The target is the NTF2 fold immunity protein of a polymorphic toxin system from Hymenobacter.

Target sequence: MRTKPGLQAVLLPDQATAVTVVEPLLFRIYGKDNIVRQRPYEAYLIDGFWYVSGTLPNGCDGGVFEIILNAKDSQVLQVTHGK

Starting minibinder sequence: MKKKFPNFILEFDENGNFKFKDYYDLRKIYKITKKIASSEGLKNKKIRKLFKRIAKRVKARLA

This is the structural model for those sequences.
């Protein structure tokens, strides 16, 4: 029976995995220091999709990244960054 | 002072009912999904429609 054939159900099954996968992409797109400053990230699994975003520290201006991935296969559906 | 990651999982079954028993912050999930559905940065219409439907389901549970 196919109870757990590898990652057949989802490739990104938890927050830690989703965050680990997105950082290399975000570092290349928006710069490592820029992205690390937005830690801790918010990460939610919404109906099979990971929504991950940066957060703003108190008193900081600027935008944060937002990235949406299909949890099943890690396909990046959208990457944006506010101002 | 930084936010911690909440362990929220939001899923719907094939009948549109919640599968996840604990949606502590449904108001926040609604705001996120509504923002995604109307985001100027999200140009994929199929995904925007998906999140619009998700936001409507979440809103119904807030009432």
């Amino acid at each position: 029976m196919r109870t757990k054939p590898g990652l057949q159900a989802v490739l990104l099954p938890d927050q830690a995995t989703a965050v680990t996968v997105v950082e290399p992409l975000l570092f290349r797109i928006y710069g490592k220091d820029n992205i690390v400053r937005q830690r801790p990230y918010e990460a939610y699994l919404i109906d099979g999709f990971w929504y991950v975003s940066g957060t703003l520290p108190n008193g900081c201006d600027g935008g944060v990244f937002e990235i949406i991935l299909n949890a099943k296969d890690s396909q990046v559906l959208q990457v944006t960054h506010g101002k | 002072m930084k936010k911690k990651f909440p362990n929220f999982i939001l899923e719907f079954d094939e009948n549109g009912n919640f599968k996840f028993k604990d949606y502590y912050d449904l108001r926040k999930i609604y705001k996120i999904t509504k923002k995604i559905a109307s985001s100027e940065g999200l140009k994929n219409k199929k995904i925007r429609k998906l999140f619009k439907r998700i936001a409507k389901r979440v809103k119904a549970r807030l009432a």

All structures here are computed, and every effect on binding is a prediction rather than a measurement.

What does K4→E/I29→F do to the starting binder, the first template? Its loop residue K4 has no steady contact, while I29, in the first helix, rests on target Y44. The pair is predicted to weaken binding and is dropped. The binder can no longer be placed reliably, so contacts cannot explain the result.

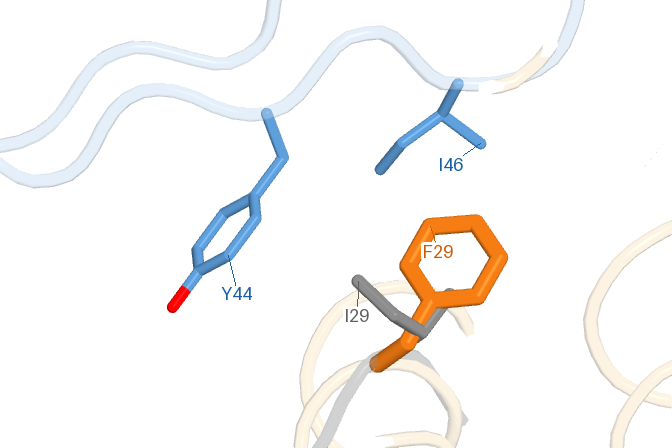
I29→F laid onto the template's pose near target Y44 and I46, with the old side chain gray, the new one orange and target residues blue. The close-ups each come from a single predicted structure, whose polar contacts are dashed; the text follows the consensus of the predictions, so the two can differ.

How does F5→L/F8→Y/F20→A fare? In the binder's first strand, F5 lies against target Q15, V19 and Y41, and F8 against target Y44; F20, in the second strand, has no steady partner. Predicted binding is about the same, and the template stays. L5 meets target P40 and Y41, and Y8 keeps the contact with Y44, probably because it retains an aromatic ring.

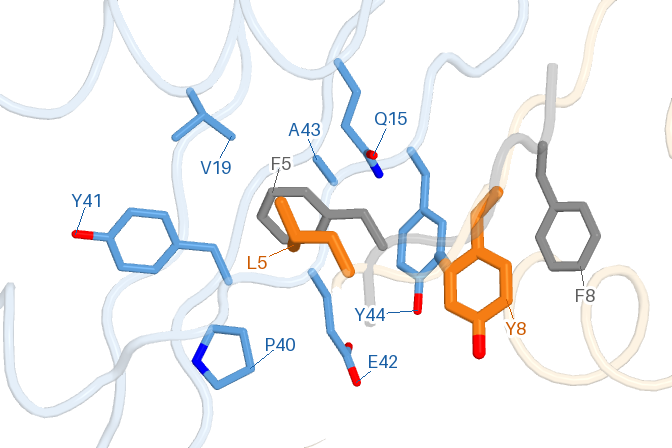
F5→L/F8→Y among target Q15, V19, P40, Y41 and Y44.

What about K3→R/I9→W? Binder K3, in a loop, grazes target P40, and I9, in the first strand, sits against target L45. The swaps leave expected binding essentially unchanged and are not kept. R3 finds no lasting partner, and W9 still meets L45, so its larger ring seems to add little.

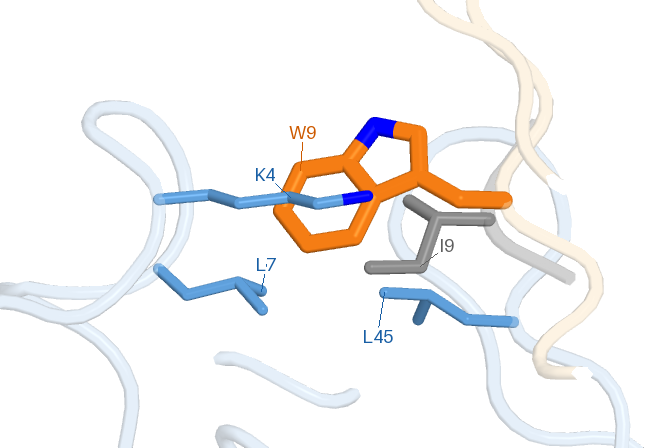
I9→W beside target K4, L7 and L45.

What happens with K2→Q/T33→W? The binder's loop residue K2 makes no regular contact, whereas T33, in the first helix, touches target I46. This design is predicted to weaken binding greatly and is discarded. No dependable pose emerges. Tryptophan may be too bulky for the space threonine fills, though neither swap is tested alone.

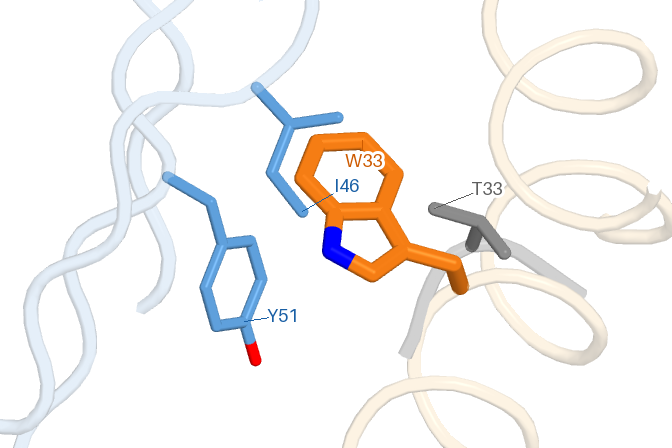
T33→W near target I46 and Y51.

Does F5→L/F18→Q make a difference? Binder F5 covers target Q15, V19 and Y41, while F18, in the second strand, has no stable contact. Modelled binding holds level, so the template stands. Of those partners L5 keeps only Q15, and Q18 gains none, suggesting that the ring at position 5 contributes little in this pose.

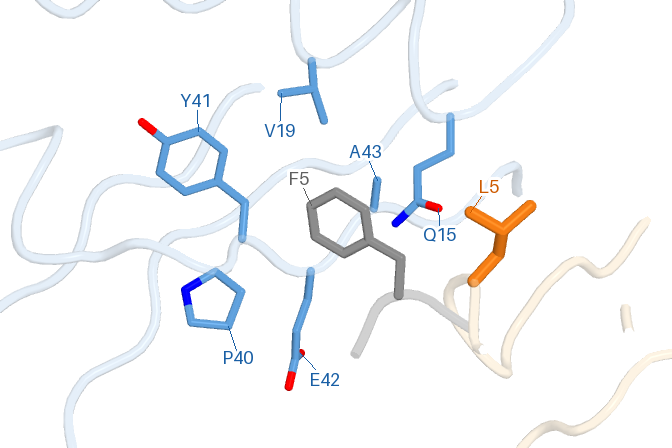
F5→L with target Q15, V19 and Y41.

What comes of L50→K, in the binder's second helix? The leucine leans on target F49. Little change in binding is predicted, and the swap is left behind. K50 still reaches F49 and adds a salt bridge to target D47. The cost of drawing water away from those charges may cancel the benefit of pairing them.

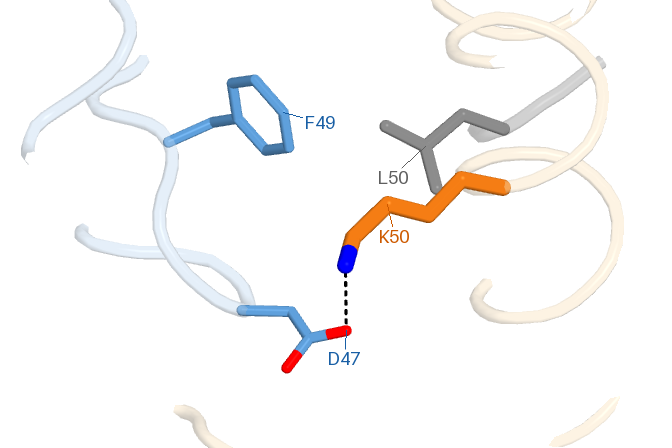
L50→K next to target D47 and F49.

What does K4→E do alone? Binder K4 has no steady partner on the target. Reversing its charge has no clear effect on predicted binding, and the template is retained. E4 merely brushes target P40. This points to I29→F as the likelier problem in the first design, perhaps because its ring crowds target Y44.

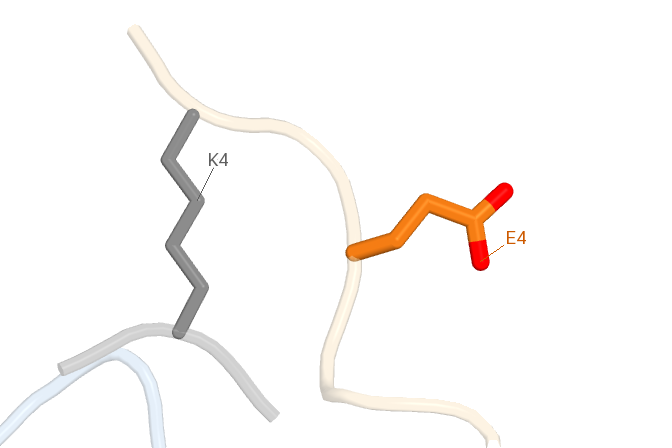
K4→E with the old binder laid onto the new pose and no target residue near enough to draw.

How does the binder respond to L10→V/F18→Q? Its L10, in the first strand, forms backbone hydrogen bonds with target L45 and D47, while F18 has no regular contact. Together the swaps are predicted to strengthen binding, and this design becomes the template.

V10 gives up those bonds and sits lightly by target Q15, Y41 and A43. Q18 lies against A16 and V19 in the target's helix, its amide hydrogen bonding to the A16 backbone, which a phenylalanine side chain cannot do. Binder F12 now reaches target E23. The strands appear to have settled into a different arrangement, for which neither swap can take sole credit.

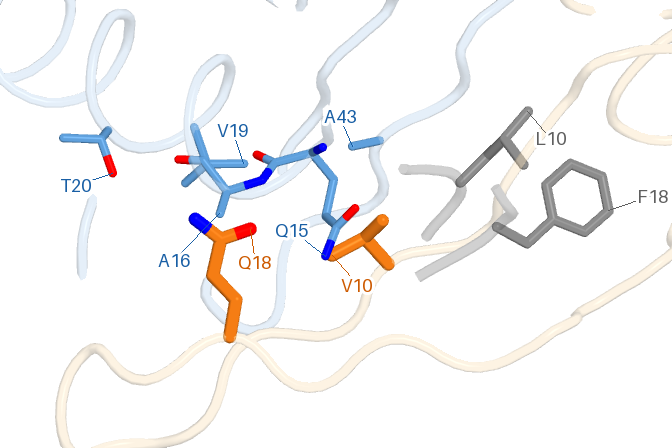
L10→V/F18→Q near target Q15, A16, V19 and A43, with the old binder laid onto the new pose.

What follows from P6→K? In the new template, this first-strand proline only skims target L45. The swap is predicted to strengthen binding and is carried forward. K6 pairs its backbone with that of L45, binder K4 does likewise with target D47, and binder F5 also settles against D47. Proline lacks a backbone NH and restricts the chain's shape, so replacing it probably lets the strand pair with the edge of the target's sheet.

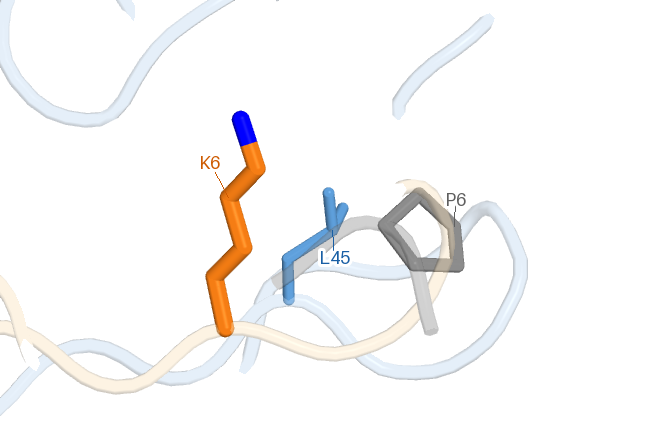
P6→K beside target L45, with the old binder laid onto the new pose.

Where does K4→E/N7→G/G41→Y lead? Binder K4 bonds to the backbone of target D47, N7 in the first strand rests on target Y44, and G41, in the loop between the helices, just reaches target Q78. Predicted binding strengthens, and all three swaps enter the template.

E4 keeps the backbone pairing and adds contact with target L45, while G7 has only glancing contacts. Binder Y41 lies on target I68 and Q78 and hydrogen bonds to E66 and, through its backbone, to Q78. A ring tipped with a hydroxyl plausibly suits this partly nonpolar, partly polar patch, but its share of the gain is not isolated.

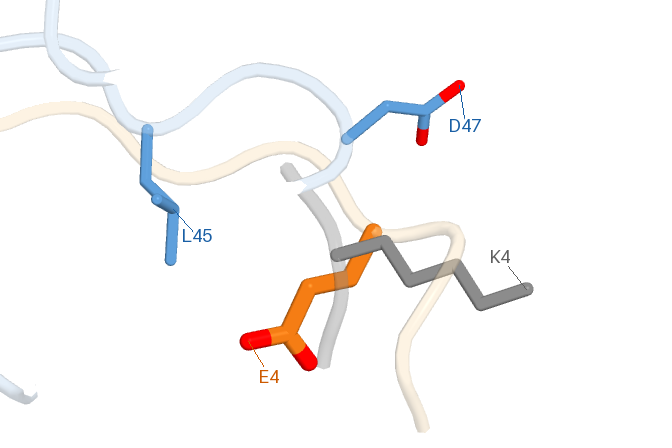
K4→E alongside target L45 and D47.

What is the effect of F8→Y on this template? Binder F8 now nestles against target Q15 and W50 and pairs with the backbone of A43. Binding is expected to stay much the same, so phenylalanine remains. Y8 preserves these contacts, and its hydroxyl apparently adds nothing useful.

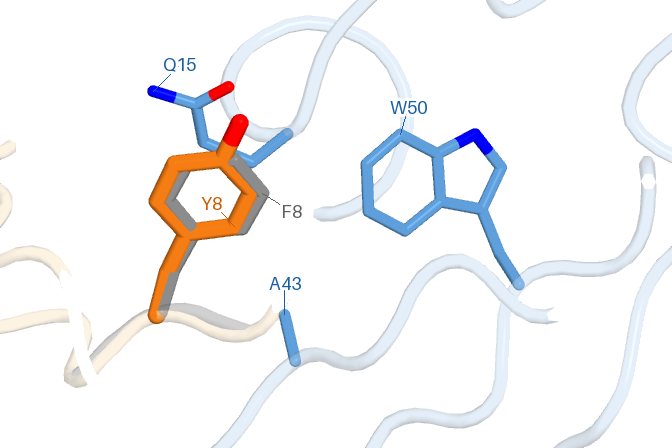
F8→Y with target Q15, A43 and W50.

Does the charge reversal E11→R matter? Binder E11, in the first strand, makes faint contact with target P40. The prediction hardly moves, and the swap is not adopted. R11 lies more fully against P40, but a proline offers no charge to pair with, which may explain the indifference.

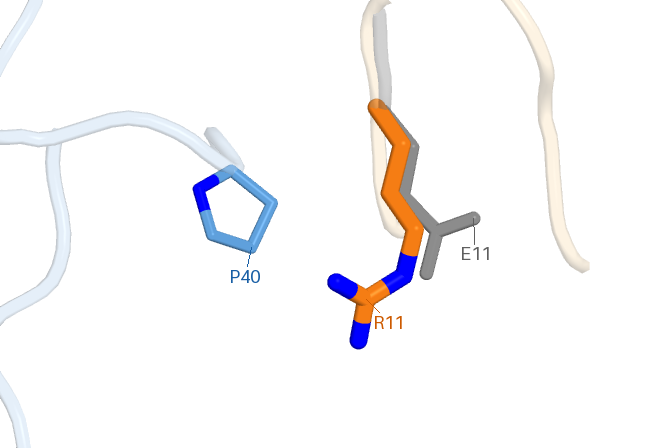
E11→R beside target P40.

And R57→K, in the binder's second helix? The arginine forms a salt bridge with target D47. Computed binding is comparable, leaving the template as it is. K57 makes the same bridge, so either positive side chain seems to serve.

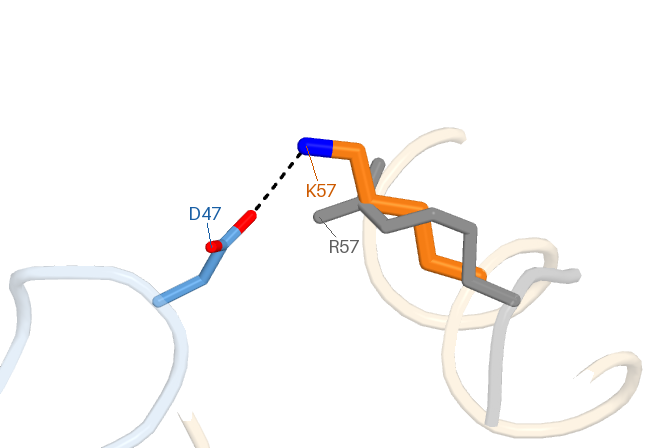
R57→K next to target D47.

How does F8→N/I32→V/I47→V turn out? Binder F8 sits against target Q15 and W50, I32 in the first helix spans target Y44, I46 and Y51, and I47 in the second grazes target L77. A large weakening of binding is predicted, and the design is set aside.

N8 keeps its backbone bond but loses W50, V32 loses Y44, and V47 makes fuller contact with L77. Nearby binder residues E4, K6 and I9 also lose contacts. Removing nonpolar bulk from the target's aromatic residues is a likely cause, although the swaps cannot be judged separately.

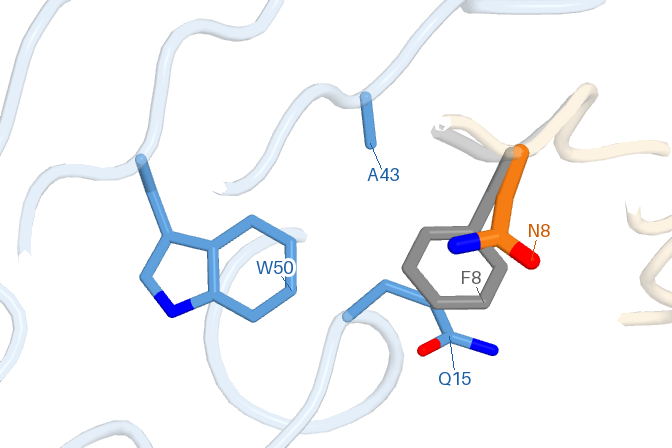
F8→N near target Q15, A43 and W50.

What does F5→L do by itself? Binder F5 now touches target I46 and D47, different partners from those it started with. Here the swap is predicted to strengthen binding, and it joins the template. L5 rests on I46, while binder V10 gains contact with target Y41 and binder F20 with target A16, which binder Q18 releases. Leucine may let the strands seat better in this arrangement, an advantage unseen in the earlier designs that carried it.

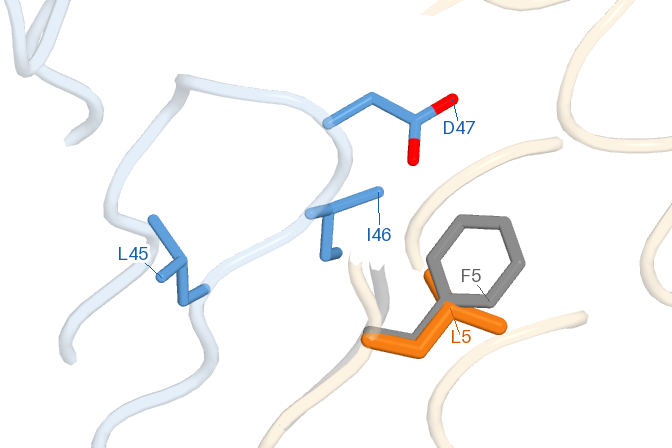
F5→L beside target L45, I46 and D47.

What results from E4→G? Binder E4 lies along target L45, and its backbone hydrogen bonds to target D47. Modelled binding weakens, so glutamate stays. G4 retains the hydrogen bonds but loses the L45 contact. Now that this position is in the interface, a side chain probably helps by covering L45 and keeping the loop less flexible.

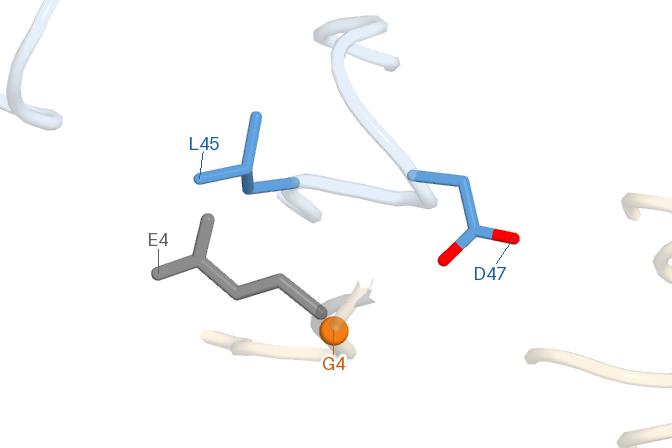
E4→G near target L45 and D47.

How does L5→M/K6→L/R57→K compare? Binder L5 touches target I46, K6 both contacts and pairs with target L45, and R57 bridges to target D47. The combination is predicted to weaken binding and is not kept. All these interactions survive, so they do not explain the decline. Since R57→K was neutral on an earlier template, suspicion falls on the strand swaps.

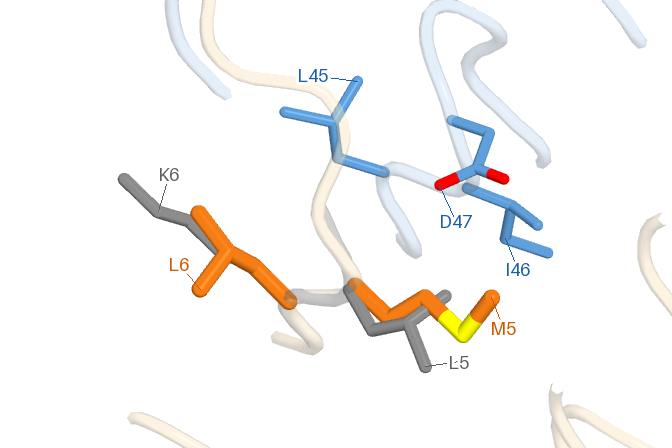
L5→M/K6→L along target L45, I46 and D47.

What changes with L50→I? Binder L50 still rests on target F49. Predicted binding is roughly equal, and leucine is retained. I50 has only a light hold on F49, which, together with the lysine tried earlier, suggests a tolerant position.

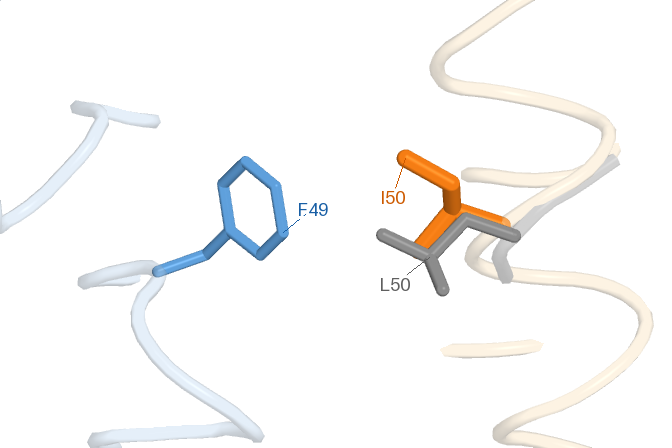
L50→I beside target F49.

Which design is best overall? It is the template carrying K4→E/F5→L/P6→K/N7→G/L10→V/F18→Q/G41→Y. Its interface is modelled with confidence, and it is predicted to bind far more strongly than the starting binder.

Its sequence is: MKKELKGFIVEFDENGNQKFKDYYDLRKIYKITKKIASSEYLKNKKIRKLFKRIAKRVKARLA

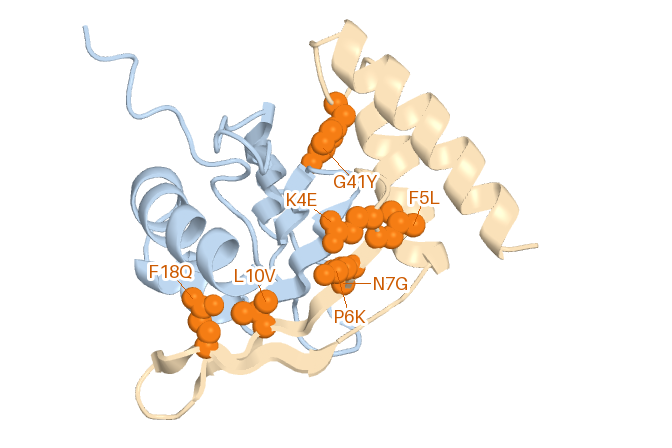
The whole final complex, with the target pale blue, the binder pale orange and side chains that differ from the start as orange spheres.

What does this target want from a binder? The predictions favor a strand paired along the edge of its sheet, with binder positions 4, 6, 8 and 10 bonding to the backbones of target D47, L45, A43 and Y41. Along that strand they favor leucine at 5 and an aromatic ring at 8, against target W50, and they disfavor proline at 6 and glycine at 4. Valine at 10 and glutamine at 18, favored as a pair, reach the target's helix.

From the binder's helices, the preferred models place I29, I32, T33 and I36 over target Y44, I46, Y51 and I68, and I47, L50 and F51 around target F49. Positive side chains at binder positions 28, 35 and 57 meet target E42, E66 and D47, and a tyrosine at binder position 41 spans target E66, I68 and Q78. Large aromatics at binder positions 29 and 33, and smaller side chains at 8 and 32, look best avoided, though that evidence comes from combined swaps.